# Nanobody mutations against an XRE family regulator

The target is an XRE family transcriptional regulator from Micrococcales.

Target sequence: MDHINTKQISDKVASAIARNDRSLASVAEAVGIPKTTFNRKINGRTDFYMGELIAIAVALGVGLDEFVPDNVPMHVRAAA

Starting nanobody, numbered sequentially: QVQLVESGGGSVQAGGSLRLSCAASGQTSSIRVMGWFRQAPGKEREGVAALFRRIGDAYYADSVKGRFTVSLDNAKNTVYLQMNSLKPEDTALYYCAAAINIGSNLYSAAAYDYWGQGTQVTVSA

Folding the sequences together gives this model.
Amino acid sequence: MDHINTKQISDKVASAIARNDRSLASVAEAVGIPKTTFNRKINGRTDFYMGELIAIAVALGVGLDEFVPDNVPMHVRAAA
Amino acid sequence: QVQLVESGGGSVQAGGSLRLSCAASGQTSSIRVMGWFRQAPGKEREGVAALFRRIGDAYYADSVKGRFTVSLDNAKNTVYLQMNSLKPEDTALYYCAAAINIGSNLYSAAAYDYWGQGTQVTVSA
Repeated sequence: MDHINTKQISDKVASAIARNDRSLASVAEAVGIPKTTFNRKINGRTDFYMGELIAIAVALGVGLDEFVPDNVPMHVRAAA
Repeated sequence: QVQLVESGGGSVQAGGSLRLSCAASGQTSSIRVMGWFRQAPGKEREGVAALFRRIGDAYYADSVKGRFTVSLDNAKNTVYLQMNSLKPEDTALYYCAAAINIGSNLYSAAAYDYWGQGTQVTVSA
């Protein structure tokens, strides 16, 4: 199974963190992910779990749709 | 390795526009983020704008939102910073930067692995 969407999701997460003036470390701490594990996920080496994405969205005060790649159909993006 | 060369700096009156260019060469396929920084005399280098190459997302410092636009020409491996409605406060040495891995806050200079030499922008009242 190809993990192409993992890299796009990781980029979306990194972009959202940057736009909200947070450090990777502060977000990782806020959501309870060890810094090393968070760095691996943010660099696309392993996937974020859905629960982790939800927690990051809450920590940033953004909608979960922020983490959905642009090539995903509109009905999926709206439900997120 | 990646090399970055900025161009397009110059002098302009307040309200004017300039477009900066940053040409990347070398192992450019590894670049995840292209960023623009600036440093005014006596101040710390600050993040201005950045663009995520794979997804096209851009972000901007609050001080430049609505006035500056970052864009990418993949065919030329060149990122641009279009600066409109320039103010004297925008006067600074502007740097292009590139990040291979994301390990810290992307507004921080420490997040970027490669840097250009800088191009001067001067905005007179």

All structures here are computer models, and every effect on binding is predicted from them rather than measured.

## Candidate 1

Problem: What does N101→D do in the nanobody's CDR3?

Solution: Predicted binding is essentially unchanged, so the starting design remains the current lead. Both side chains rest against target N43. Aspartate adds a salt bridge to target R45, but that brings no clear gain here.

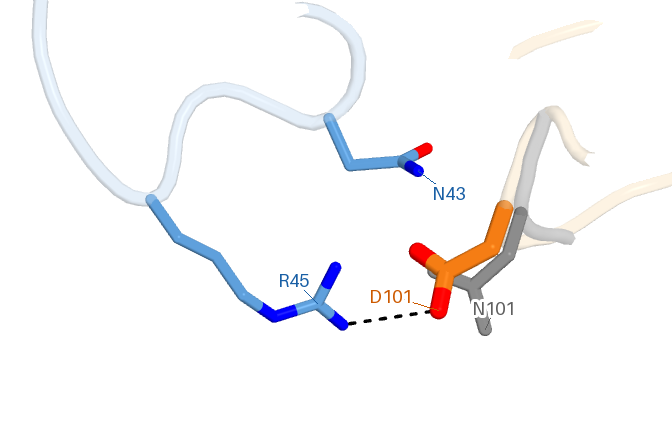
N101→D beside target N43 and R45, with the old side chain gray, the new one orange and target residues blue. These views use one predicted model apiece and draw its polar contacts as dashes; the text counts only contacts that most of the models share.

## Candidate 2

Problem: How does G103→D + L106→G in CDR3 compare?

Solution: It ranks about level and is not kept. G103 only grazes target L24, whereas aspartate hydrogen-bonds to target N39. Glycine at 106 gives up leucine's packing on target A18. Gain and loss may cancel, or both may be small.

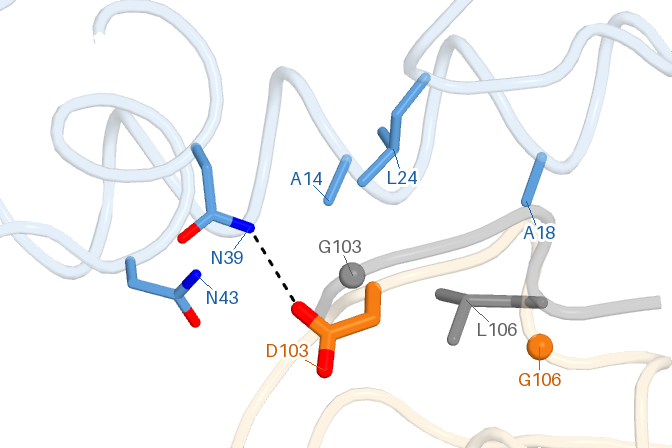
G103→D + L106→G with target A18, L24 and N39.

## Candidate 3

Problem: What follows from F52→W + I55→L in CDR2 + I102→T in CDR3?

Solution: This is a poorer predicted binder, and it cannot be placed reliably on the target. In the current lead, F52 and I55 cover a helix, from target Q8 to S15, while the backbone of I102 bonds to target N43. Tryptophan may be too bulky, but no mutation is isolated.

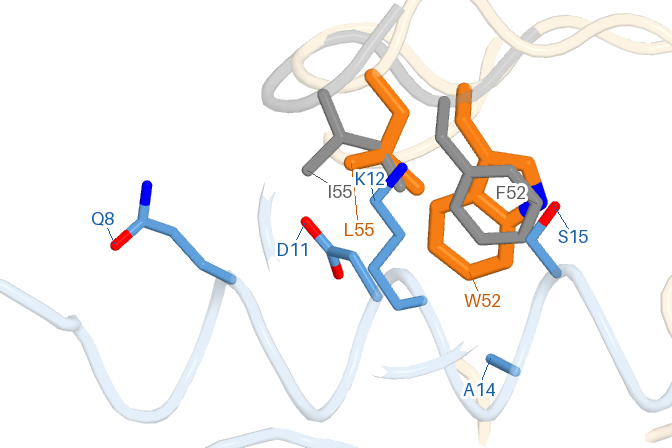
F52→W and I55→L along target Q8, D11, K12, A14 and S15.

## Candidate 4

Problem: How does D57→W + Y59→D in CDR2 + S104→L in CDR3 fare?

Solution: It ranks lower, and its docking is uncertain. D57 forms salt bridges with target K12 and R19 and a hydrogen bond with S15, while Y59 leans on target R19 and S104 skims L24. Tryptophan cannot pair with those charges, a plausible cause.

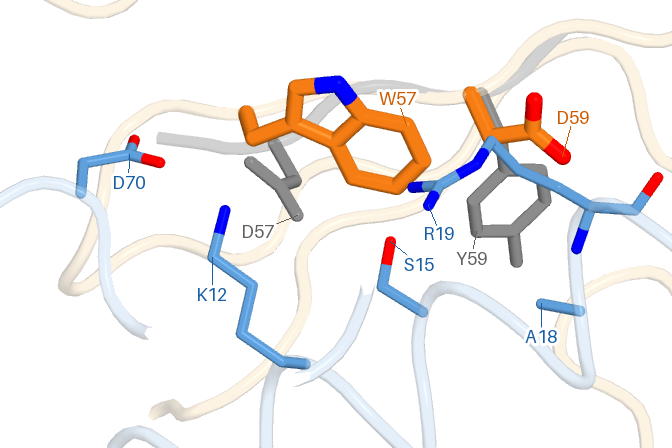
D57→W and Y59→D overlaid on the earlier pose, near target K12, S15 and R19.

## Candidate 5

Problem: What about R32→K + I55→V + G103→N, one mutation in each CDR?

Solution: The trio is predicted to improve binding and becomes the current lead. Lysine keeps hydrogen bonding to target N43 but drops arginine's links to target D11 and the I42 backbone. Valine covers target Q8, D11 and K12 just as isoleucine does, and asparagine brushes target L24, N39 and N43. The binder's R54 and I102 gain packing, which may help, though credit cannot be assigned.

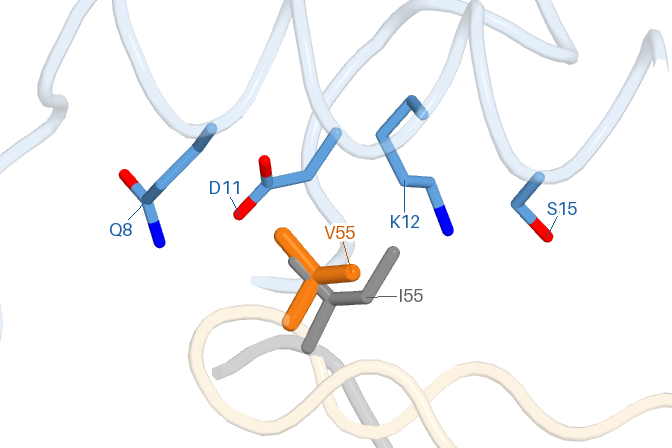
I55→V with target Q8, D11, K12 and S15.

## Candidate 6

Problem: Where does N101→D + I102→L + Y107→F, all in CDR3, rank?

Solution: It ranks far higher, and all three mutations are carried forward. D101 turns a hydrogen bond with target R45 into a salt bridge and packs against target N43. L102 keeps the backbone bond to N43 but loses packing on target I42, and F107 sheds tyrosine's faint contacts.

Meanwhile, the binder's K32 gains a salt bridge to target D11 and a bond to the I42 backbone. Since N101→D alone is neutral in the starting design, the benefit probably depends on the other mutations or the new background.

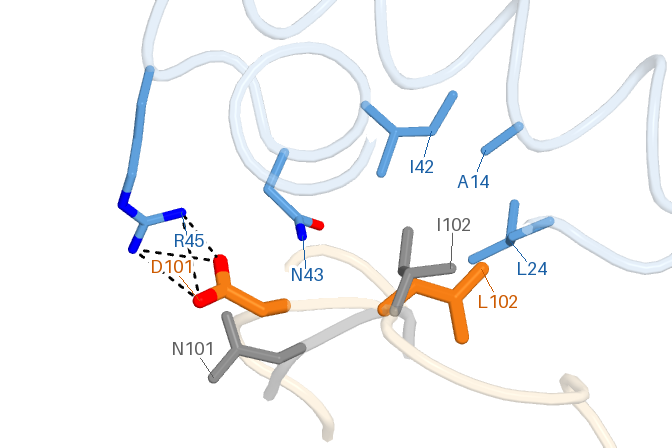
N101→D and I102→L near target I42, N43 and R45.

## Candidate 7

Problem: What is the effect of L106→Y in CDR3?

Solution: It is predicted to impair binding sharply and is discarded. Leucine packs on target A18, which tyrosine hardly reaches, and the binder's K32 loses its links to target D11 and I42. Glycine is tolerated here in candidate 2, so the likely trouble is a large ring shifting the fit, more than the lost A18 contact.

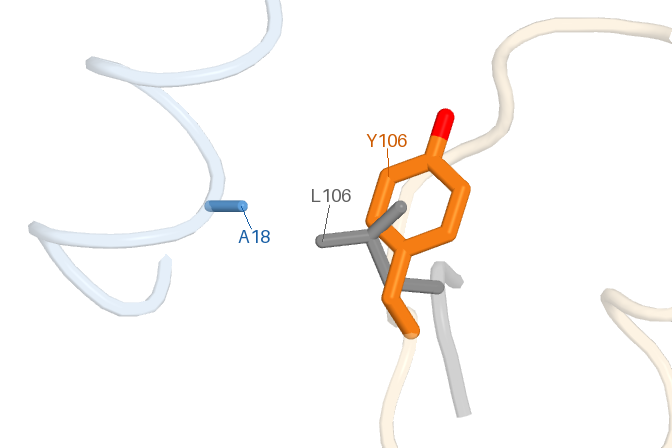
L106→Y next to target A18.

## Candidate 8

Problem: How does the current lead respond to D57→Q in CDR2 + D101→T + L102→V in CDR3?

Solution: The result is a much poorer predicted binder, with no dependable pose. It removes the acids that pair with target K12 and R45, which probably matters. Valine could still offer its backbone to target N43, as leucine does.

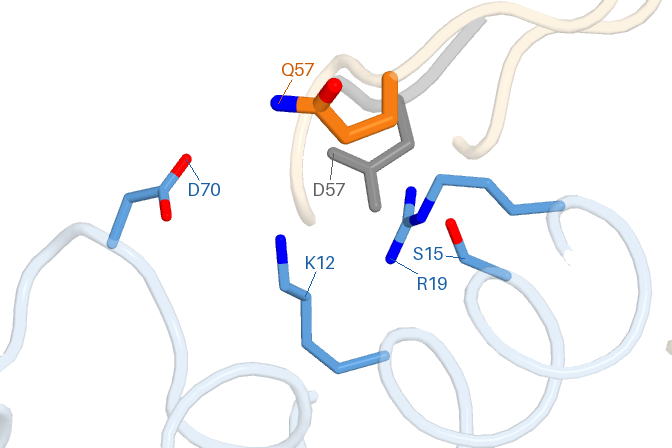
D57→Q superimposed on the earlier pose, with target K12, S15, R19 and D70.

## Candidate 9

Problem: What happens with R54→K + D57→E in CDR2?

Solution: This pair ranks far lower, and the model finds no convincing placement. R54 packs on target K7 and pairs with D11, while D57 engages target K12 and S15. Both charges are preserved, so reach and shape seem to matter at one or both positions.

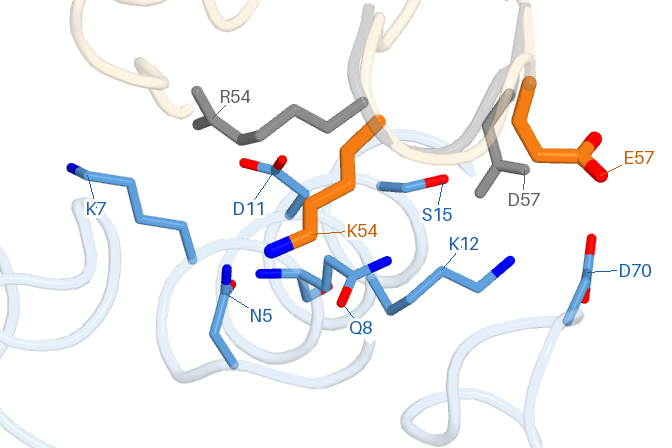
R54→K + D57→E laid over the earlier pose, near target K7, D11, K12 and S15.

## Candidate 10

Problem: Does A58→P in CDR2 change the ranking?

Solution: It gives a better predicted binder and joins the current lead. Neither alanine nor proline holds a lasting contact with the target, but the binder's neighbouring D57 now also packs against target K12. Proline restricts the backbone and may steady that aspartate.

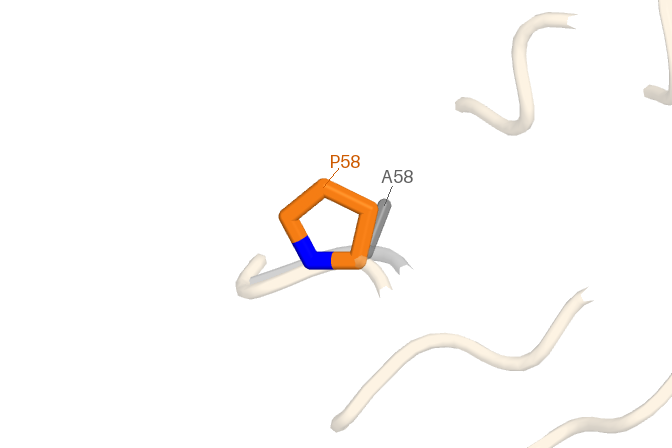
A58→P, with no target residue near enough to draw.

## Candidate 11

Problem: What comes of M34→I in CDR1 + Y59→H in CDR2?

Solution: The pair ranks higher and is adopted. Tyrosine packs on target A18 and R19 and hydrogen-bonds to D21. The smaller histidine keeps that packing and trades D21 for a hydrogen bond and packing with target S15, perhaps a closer fit to the helix. Position 34 makes no steady contact before or after, though it could help indirectly.

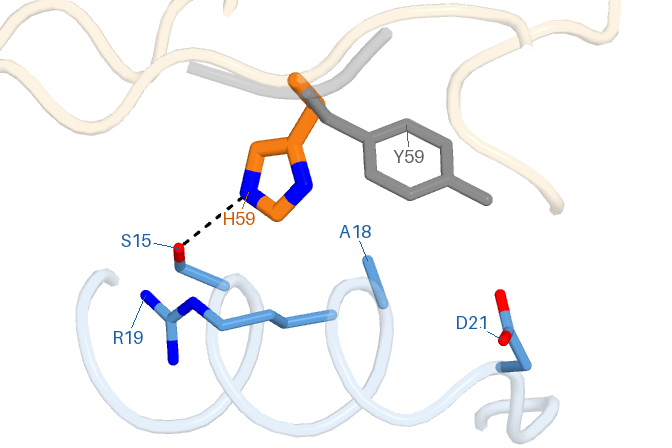
Y59→H among target S15, A18, R19 and D21.

## Candidate 12

Problem: How does K32→N in CDR1 + D101→T in CDR3 perform?

Solution: Predicted binding is greatly impaired. K32's links to target D11 and I42 vanish, as does D101's salt bridge to target R45. Both replacements merely graze target N43, and the binder's N103 loses the hydrogen bond it makes there in the current lead. Short, neutral side chains apparently cannot sustain this network.

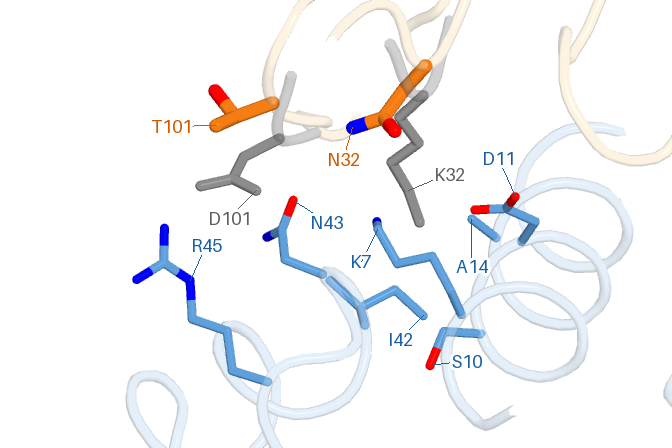
K32→N + D101→T around target D11, I42, N43 and R45.

## Candidate 13

Problem: What does L102→I + N103→E + S104→T do to CDR3?

Solution: It makes a far poorer predicted binder. Isoleucine keeps the backbone bond to target N43 and adds packing on A14, but glutamate forfeits asparagine's bond to N43, and threonine loses serine's light touch on target L24. The binder's K32 again lets go of target D11 and I42, suggesting that this loop helps position it.

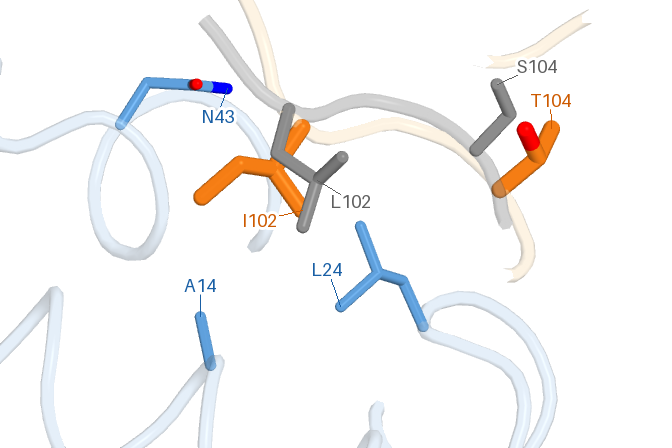
L102→I and S104→T near target A14, L24 and N43.

## Candidate 14

Problem: How does F52→L + D57→G in CDR2 turn out?

Solution: It falls far down the ranking, with no trustworthy binding position. Leucine replaces the ring lying across target D11, A14 and S15, and glycine has no side chain to engage target K12 or S15. Either change could loosen the hold on this helix.

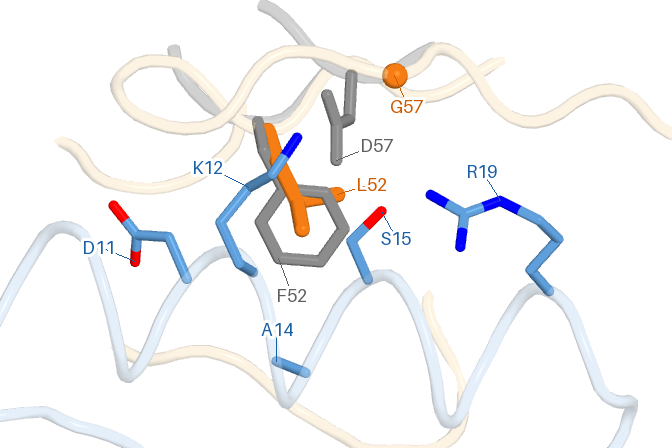
F52→L + D57→G placed on the earlier pose, with target D11, K12, A14 and S15.

## Candidate 15

Problem: What results from R54→K + D57→S in CDR2 + S104→T in CDR3?

Solution: These mutations are predicted to impair binding severely, and the nanobody sits differently. K54 loses arginine's contacts with target K7 and D11, and S57 leaves target K12 and S15 for A18. T104 packs on target L24, A25 and F38 and bonds to N39, but these additions apparently cannot replace the CDR2 salt bridges.

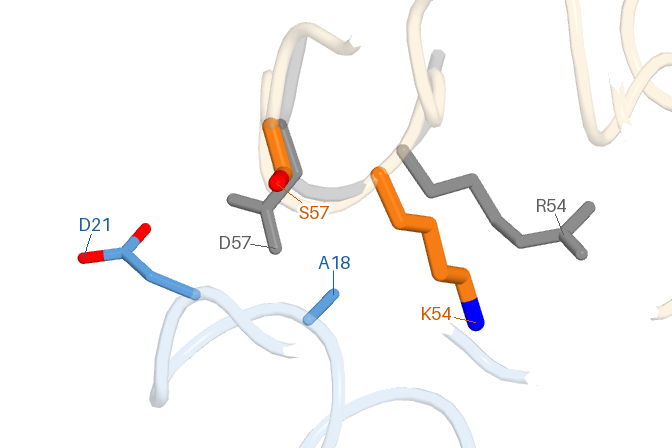
R54→K and D57→S near target A18 and D21, with the old binder laid onto the new pose.

## Candidate 16

Problem: Where does F52→L in CDR2 + D101→S + N103→F in CDR3 land?

Solution: It ranks much lower, and its pose is unresolved. The mutations remove the ring on target A14 and S15, the acid facing target R45 and the amide bonded to target N43. Their separate effects are unknown.

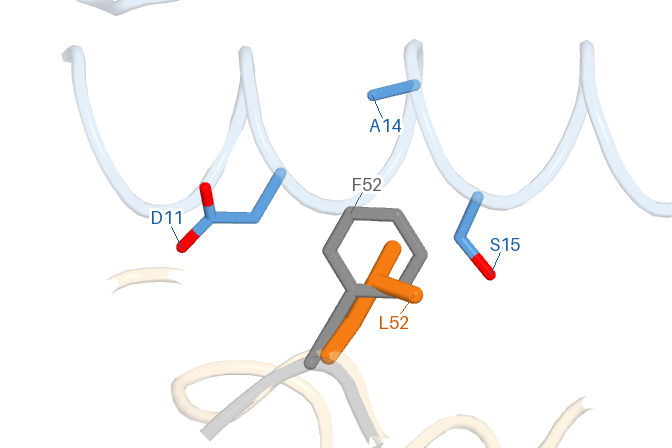
F52→L overlaid on the earlier pose, beside target D11, A14 and S15.

## What this target wants

Candidate 11 is the best overall, a far better predicted binder than the start, with a confidently modelled interface. It carries R32→K + M34→I + I55→V + A58→P + Y59→H + N101→D + I102→L + G103→N + Y107→F.

Final sequence: QVQLVESGGGSVQAGGSLRLSCAASGQTSSIKVIGWFRQAPGKEREGVAALFRRVGDPHYADSVKGRFTVSLDNAKNTVYLQMNSLKPEDTALYYCAAAIDLNSNLFSAAAYDYWGQGTQVTVSA

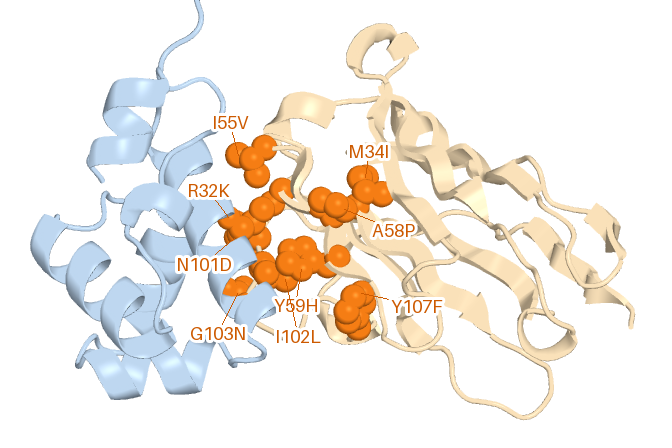
The final complex, with the target pale blue, the binder pale orange and mutated side chains as orange spheres.

The predictions favor matched charges: binder K32 and R54 facing target D11, binder D57 facing target K12, and binder D101 facing target R45. Along the target helix from Q8 to R19, they favor phenylalanine at binder position 52, a compact hydrophobe at 55 and histidine at 59, with proline at 58 in support. In CDR3, they favor L102 and N103, which bond to target N43 through backbone and amide respectively, and leucine at 106 against target A18.

They disfavor tyrosine at 106 and combinations that replace F52, R54 or D57, even with the same charge, or that neutralize K32 or D101. Most of these preferences come from grouped mutations, so each position's share remains uncertain.